# Minibinder design against a hemerythrin-like domain-containing protein

The target is a hemerythrin-like domain-containing protein from unclassified Bacteroidota, possibly a single domain of it.

Target sequence: MKKIIEDLVNDHKLIVSLLDVIDKIDNSKNYEKDYFEKIIYVIKNFADKFHHGKEEEILYPYVVEHKGFSKENGPVAIMFIEHDEGRGYVKKASDELNKANSINKDVIISNLKLYSDLLRGHIYKEDNILFPMIDNVITDDENEQIFLLYQIVIKNNKEVIDNSIKHLKEL

Starting binder sequence: MEREQFLIGQVKFAKADFEARGGKAAPSLPDWAIEAFEELKEISDDEELLEEFEEFLEEYKKSQ

Folding the sequences together gives this model.
Amino acid sequence: MKKIIEDLVNDHKLIVSLLDVIDKIDNSKNYEKDYFEKIIYVIKNFADKFHHGKEEEILYPYVVEHKGFSKENGPVAIMFIEHDEGRGYVKKASDELNKANSINKDVIISNLKLYSDLLRGHIYKEDNILFPMIDNVITDDENEQIFLLYQIVIKNNKEVIDNSIKHLKEL
Amino acid sequence: MEREQFLIGQVKFAKADFEARGGKAAPSLPDWAIEAFEELKEISDDEELLEEFEEFLEEYKKSQ
């Protein structure tokens, strides 16, 4: 497994840990606002900006341009669509949490659980089908060059990574 | 062989996506999986895999 794929699969392990937290949310329990703020922080900054940023800005454009994948039809197209769907769920949860008054936690929890259901299916398709397809067509030289680009993103997001790990331990 | 592997991946992904959606097709993308399978039938001799994919695509077409 090439480094550019292994790196993304490792991100998925952290994301799945977050999905496990979300799935355990109990509507009958009281949660501080900070509890949801930590979950939403990890979704927006780690799962979306950092992780999906590597996919959408580096990997997927590369394989669309050079490896015969289509941005309009097929697996990569579905991944972009599902990233946008996930953003929609997070936005609904985040907007509700940030209301000045009359916060409805059921809206927050239901959208977070929709996010979790989407992302579990999403990660399965990437890890088991799409990423193996990409791994099979990426050369060792391309792996080294693309990984240099990942390293810039990783360096620029060290605080996000550290904070997300800390939040997951607290949750 | 590279083309065959790519087409196999396309149909496997569509199958996994269909299953992840509870046995319903994605609203926007029915035709690309069918087209990939039709081309795969022309170049592959893997009869067991082609039979598996044909069963999937028959179910997929019914869900539309």

All structures and binding effects described here are computed predictions rather than measurements.

## Phe6Asn and Gln10Phe

With Phe6Asn and Gln10Phe in the binder's first helix, predicted binding is far weaker than for the starting design. Phe6 lies against target Gly68, Phe69 and Met133, whereas the small, polar Asn6 only grazes Met133. Phe10 keeps the contact with target Pro75 and adds Met133, but this probably cannot make up for the ring lost at position 6.

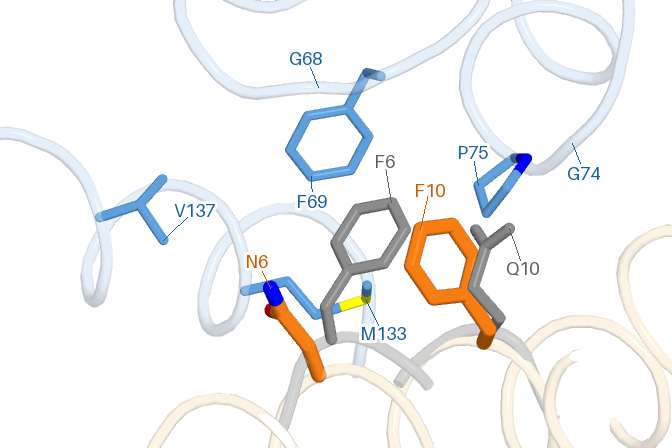
Gln10Phe and Phe6Asn near target Phe69, Pro75 and Met133, with old side chains gray, new ones orange and target residues blue. The close-ups each come from a single predicted structure, whose polar contacts are dashed; a bond that most other predictions lack is treated as absent in the text.

## Lys12Tyr, Phe13Gln and Arg21His

Combining Lys12Tyr, Phe13Gln and Arg21His ranks far worse, and the variant has no reliable pose. In the incumbent, still the starting design, Phe13 sits among target Pro75, Ile78, Met79, Lys125, Ile129 and Leu130, while Arg21 forms a salt bridge with target Glu82. Losing either the hydrophobic anchor or the charge pair could be responsible.

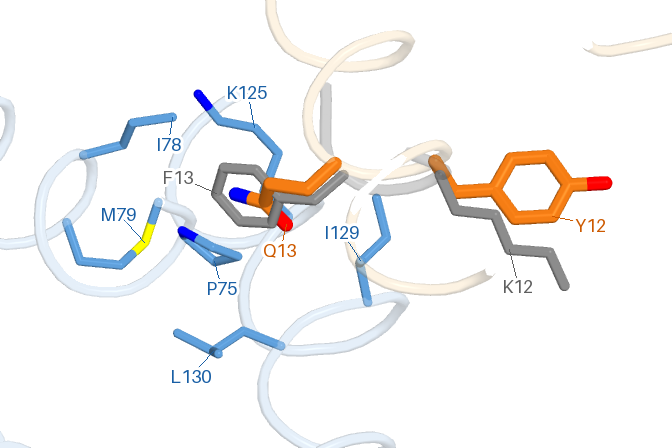
Phe13Gln and Lys12Tyr with target Pro75, Ile78, Met79, Lys125, Ile129 and Leu130.

## Lys12Trp and Arg21Asp

The pair Lys12Trp and Arg21Asp is predicted to be very harmful. Trp12 rests on target Ile129, which Lys12 only brushes, but Asp21 has no lasting contact with the target. The charge reversal removes the salt bridge to target Glu82, a likely cause of the drop.

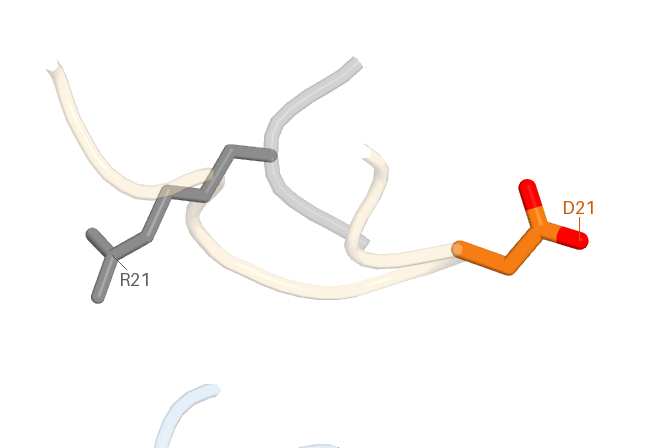
Arg21Asp, with the old binder laid onto the new pose and no target residue close enough to draw.

## Gln10Met, Asp17Ile and Ser28Ile

The variant carrying Gln10Met, Asp17Ile and Ser28Ile scores far below the incumbent. Met10 gains target Met133 and Ile17 gains Ile78, while Ile28 in the loop finds no steady partner. However, Asp17's salt bridge to target Lys125 disappears, as does Arg21's to Glu82. Added hydrophobic contact seems a poor substitute for these charge pairs.

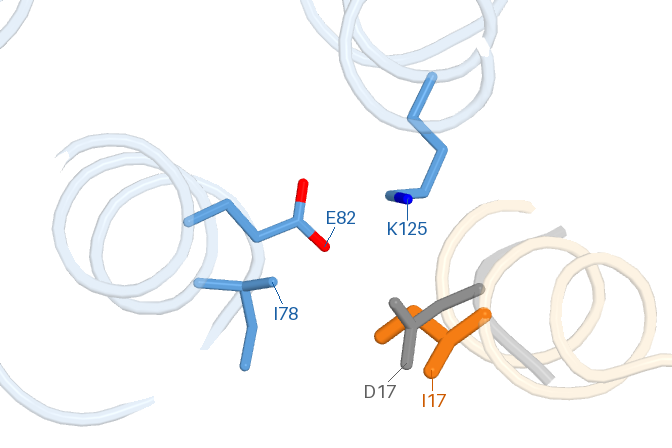
Asp17Ile beside target Ile78, Glu82 and Lys125.

## Gln10Leu, Trp32Tyr and Ser63Ala

Gln10Leu, Trp32Tyr and Ser63Ala together rank better, and this variant becomes the incumbent. Leu10 spans target Pro75 and Met133, a nonpolar surface that suits leucine. Phe10 and Met10 reach the same residues, but in variants that give up other interactions. Tyr32, in the second helix, keeps target Gly74 and Pro75 and trades Asn73 for Ile78. Position 63 stays off the interface, and no mutation can be credited alone.

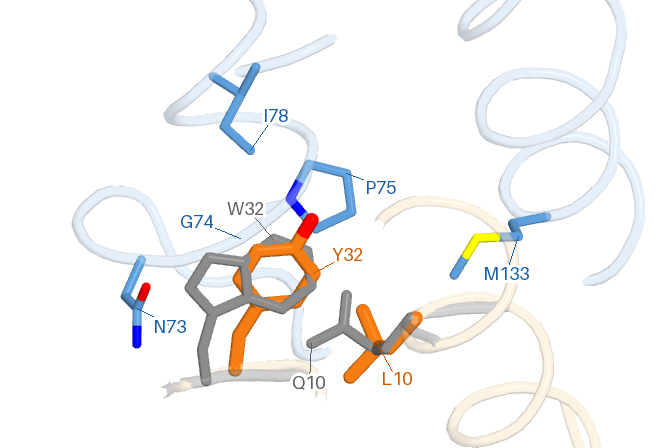
Trp32Tyr and Gln10Leu with target Asn73, Gly74, Pro75, Ile78 and Met133.

## Gly9Tyr, Lys12Phe and Ala20Asn

Adding Gly9Tyr, Lys12Phe and Ala20Asn makes predicted binding weaker. Tyr9 covers target Ile129, Pro132 and Met133, and Asn20 hydrogen-bonds to the backbone of target Gly121. Phe12 makes less contact with Ile129 than Lys12 does, and Asp17 shifts its packing from target Lys125 to Ile78. With so much contact gained, the decline has no clear explanation.

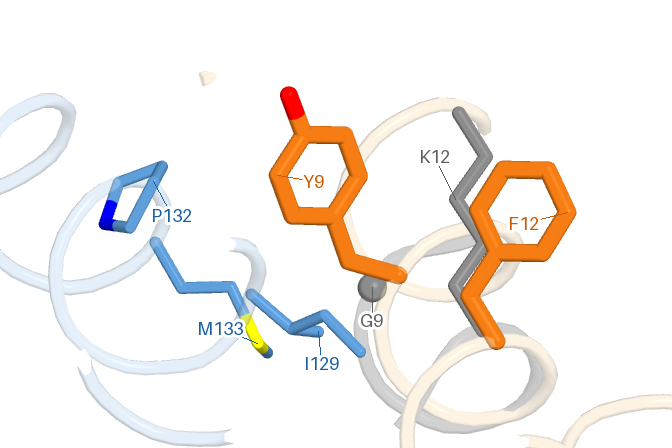
Gly9Tyr and Lys12Phe near target Ile129, Pro132 and Met133.

## Ala20Phe and Ser28Asn

Ala20Phe with Ser28Asn scores above the incumbent, and both are carried forward. Ala20, in the first helix, hardly reaches target Gly121, whereas Phe20 lies across Gly121, Tyr124 and Lys125. Glycine's lack of a side chain plausibly leaves room for the ring. Neither Ser28 nor Asn28 has a steady contact, so Phe20 is the likelier contributor.

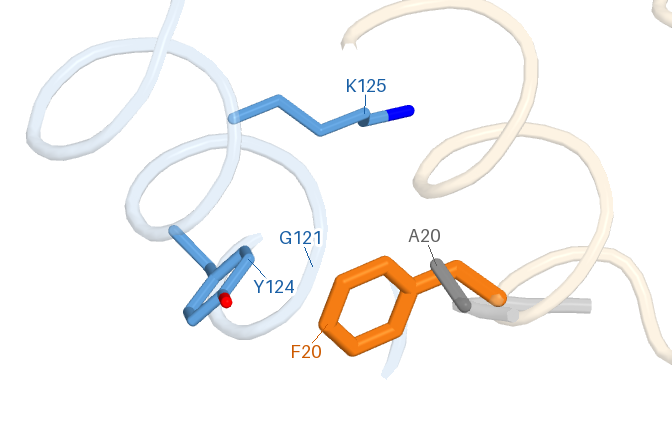
Ala20Phe against target Gly121, Tyr124 and Lys125.

## Glu2Lys and Leu29Asp

Glu2Lys and Leu29Asp leave the ranking about level, so the incumbent stays. Lys2 loses a marginal contact with target Val137. In the loop, Asp29 gives up Leu29's packing on target Ile78 and Ile81 and meets Asn73 instead, which suggests that the leucine is dispensable.

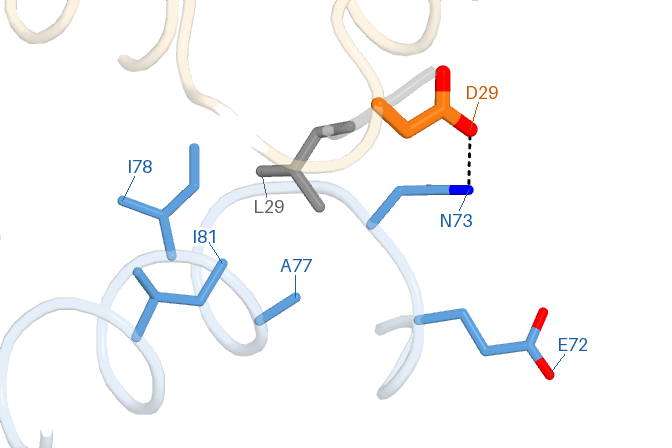
Leu29Asp near target Asn73, Ile78 and Ile81.

## Ala16Tyr, Arg21His and Asp31Thr

Predicted binding is much weaker with Ala16Tyr, Arg21His and Asp31Thr. Tyr16 settles against target Tyr124 and Ile129, and Thr31 skims Asn73 just as Asp31 does. His21, shorter than arginine and mostly uncharged, loses the salt bridge to target Glu82, which may explain the result. Phe20 also leaves target Lys125.

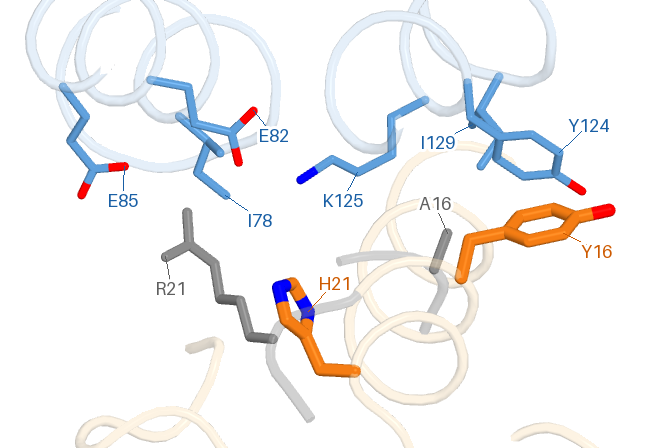
Ala16Tyr and Arg21His with target Glu82, Tyr124, Lys125 and Ile129.

## Arg21Tyr, Ala26Phe and Pro30Glu

The combination of Arg21Tyr, Ala26Phe and Pro30Glu ranks worse. Tyr21 hydrogen-bonds to the backbone of target Leu118 and His122 and lies against Leu118 and Gly121. Phe26 contacts target Ile81 and Glu82 where Ala26 meets Ile78, and Glu30 loses Asn73. The new interactions may only partly compensate for the missing Glu82 salt bridge.

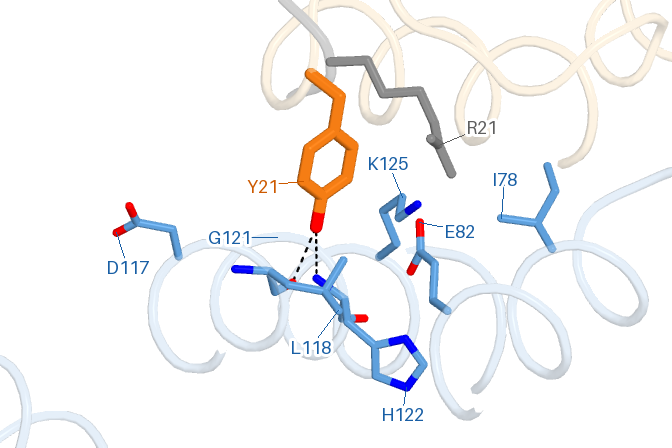
Arg21Tyr among target Glu82, Leu118, Gly121, His122 and Lys125.

## Phe13Ile, Leu29Val and Tyr32Asn

Together, Phe13Ile, Leu29Val and Tyr32Asn are predicted to be strongly harmful. Ile13 retains target Pro75, Lys125 and Ile129 but no longer reaches Ile78, Met79 or Leu130. Val29 leaves the interface, and Asn32 exchanges the tyrosine's broad packing for a hydrogen bond to target Asn73. All three withdraw from target Ile78, probably leaving this hydrophobic area poorly covered.

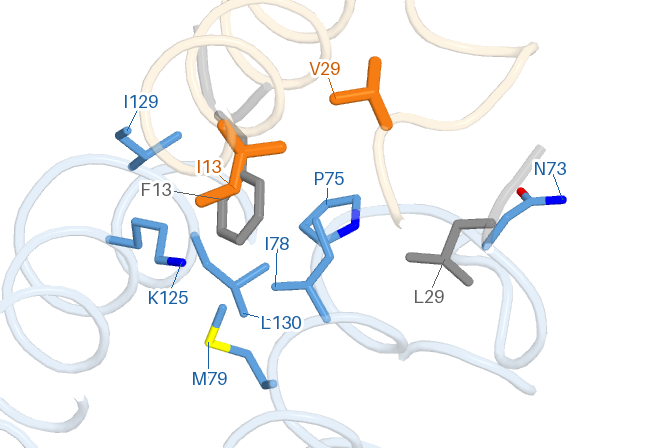
Phe13Ile and Leu29Val with target Asn73, Pro75, Ile78, Met79 and Leu130.

## Leu29Gly and Pro30Gly

Leu29Gly and Pro30Gly make predicted binding stronger and join the incumbent. Direct contacts do not account for this: Gly29 loses target Ile78 and Ile81, and Gly30 loses Asn73. Elsewhere, binder Pro27 now rests on target Ile81 in place of Ala26 on Ile78, and Asp17 packs against Lys125 again. A more flexible connection into the second helix may let these neighbors settle differently.

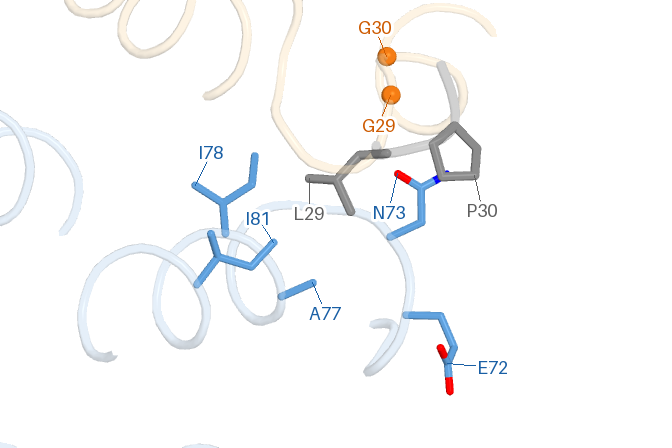
Leu29Gly and Pro30Gly near target Asn73, Ile78 and Ile81.

## Glu2Asp, Phe13Tyr and Phe20Ile

As a set, Glu2Asp, Phe13Tyr and Phe20Ile are predicted to be harmless, but they bring no gain and are not kept. Tyr13 reproduces the contacts of Phe13, suggesting that the aromatic ring is what matters. Ile20 holds target Gly121 and Lys125 while losing Tyr124, and position 2 remains away from the target.

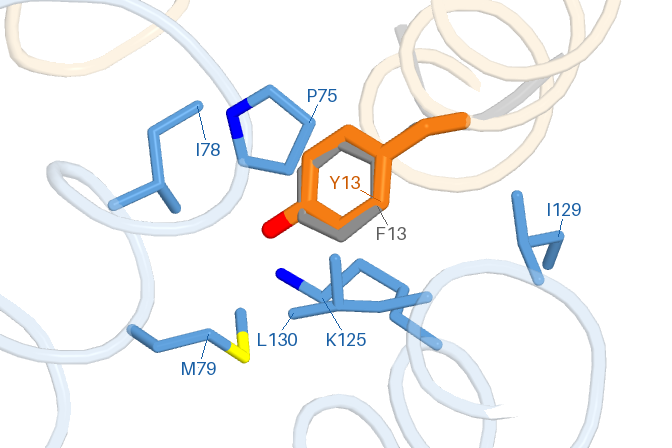
Phe13Tyr among target Pro75, Ile78, Met79, Lys125, Ile129 and Leu130.

## Gln5Glu and Tyr32Trp

With Gln5Glu and Tyr32Trp, the variant scores about level with the incumbent, which is retained. Glu5 preserves Gln5's hydrogen bond to target Asn136. Trp32 covers target Asn73, Gly74 and Pro75 but misses Ile78. Either ring appears to serve, which hints that the earlier gain with Trp32Tyr owes more to Gln10Leu.

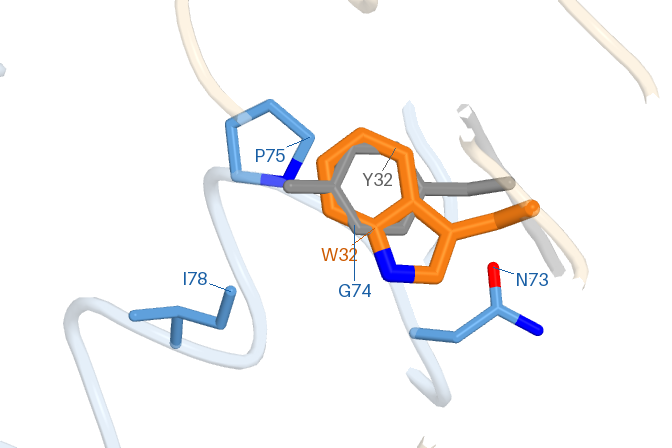
Tyr32Trp beside target Asn73, Gly74, Pro75 and Ile78.

## Glu2Leu and Phe13Gln

Glu2Leu paired with Phe13Gln ranks far worse. Position 2 has no steady contact before or after, so the change at 13 is the probable cause. Gln13 keeps only target Pro75 and Lys125, and its polar amide is a poor match for the vacated Ile78, Met79, Ile129 and Leu130.

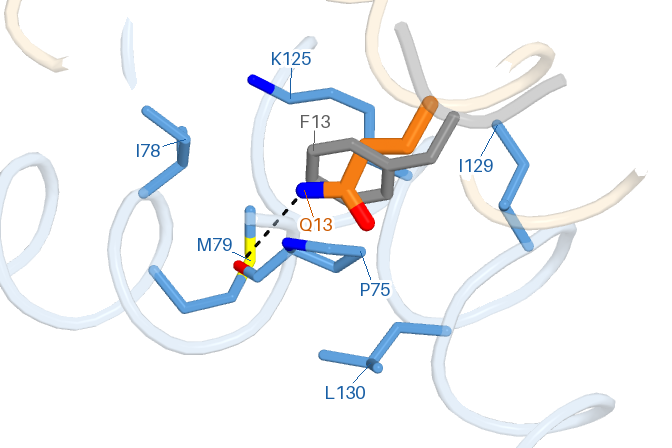
Phe13Gln with target Pro75, Ile78, Met79, Lys125, Ile129 and Leu130.

## Phe20Val and Tyr32Trp

Predicted binding is essentially unchanged by Phe20Val and Tyr32Trp, and neither is adopted. Val20 keeps target Gly121 but loses Tyr124 and Lys125. Trp32 again misses target Ile78, which binder Pro27 now touches. In this background, a smaller hydrophobic side chain seems sufficient at position 20.

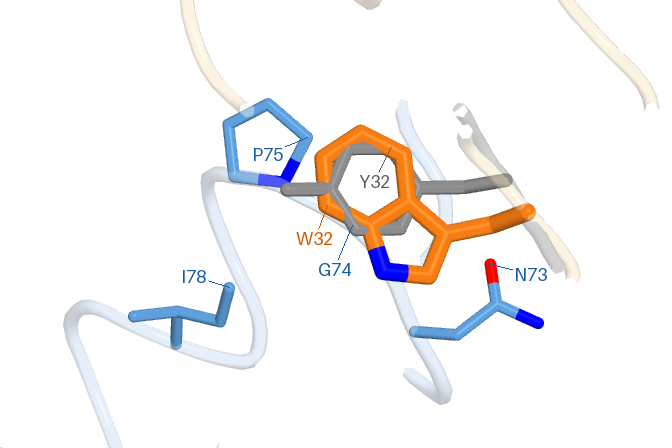
Tyr32Trp against target Asn73, Gly74, Pro75 and Ile78.

## Phe13Val, Asp17Ile and Asn28Leu

Phe13Val, Asp17Ile and Asn28Leu put the variant far below the incumbent, with no trustworthy pose. Valine is probably too short to fill the space of Phe13, and isoleucine cannot replace Asp17's salt bridge to target Lys125. Asn28 has only glancing contacts, so its replacement likely matters less.

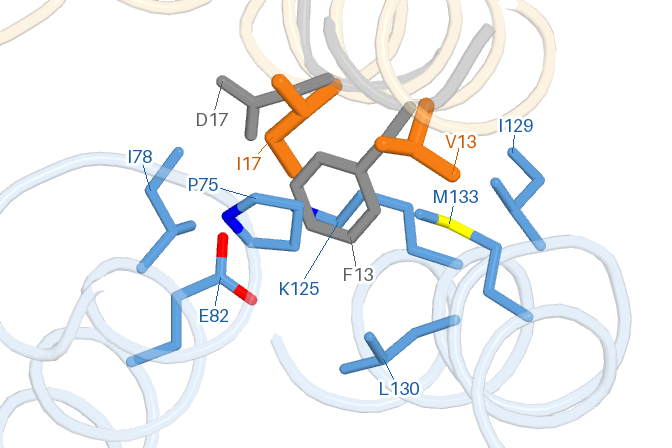
Phe13Val and Asp17Ile, with the variant laid onto the earlier design's pose near target Ile78, Lys125 and Ile129.

## Final design

The best design carries Gln10Leu, Ala20Phe, Ser28Asn, Leu29Gly, Pro30Gly, Trp32Tyr and Ser63Ala. It ranks far better than the start, and its interface is predicted with confidence.

Final binder sequence: MEREQFLIGLVKFAKADFEFRGGKAAPNGGDYAIEAFEELKEISDDEELLEEFEEFLEEYKKAQ

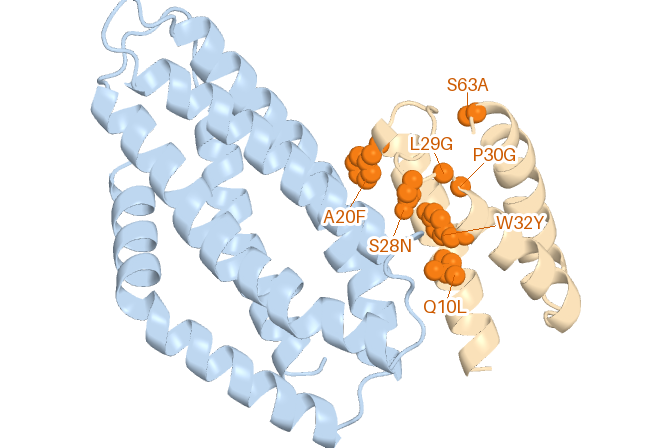
The final complex, with the target pale blue, the binder pale orange and side chains that differ from the start as orange spheres.

## What the target wants from a binder

The predictions favor an aromatic anchor, phenylalanine or tyrosine, at binder position 13, among target Pro75, Ile78, Met79, Lys125, Ile129 and Leu130. Around it, they favor Phe6 on target Phe69 and Met133, Leu10 on Pro75 and Met133, a hydrophobic residue at 20 over Gly121, and tyrosine or tryptophan at 32 over Asn73 to Pro75.

They also favor keeping two salt bridges, binder Asp17 to target Lys125 and binder Arg21 to target Glu82, even though each binder residue has a like charge nearby. Glutamine or glutamate at 5 can hydrogen-bond to target Asn136, and glycines at 29 and 30 are preferred, with binder Pro27 on target Ile81.

The changes to avoid are aliphatic or polar replacements for the ring at 13, asparagine at 6 or 32, and loss of either salt bridge. Variants with added aromatic bulk at 9, 12, 16 or 26 also rank worse. Because every mutation is tested alongside others, these preferences are inferences, best supported at positions 13 and 21.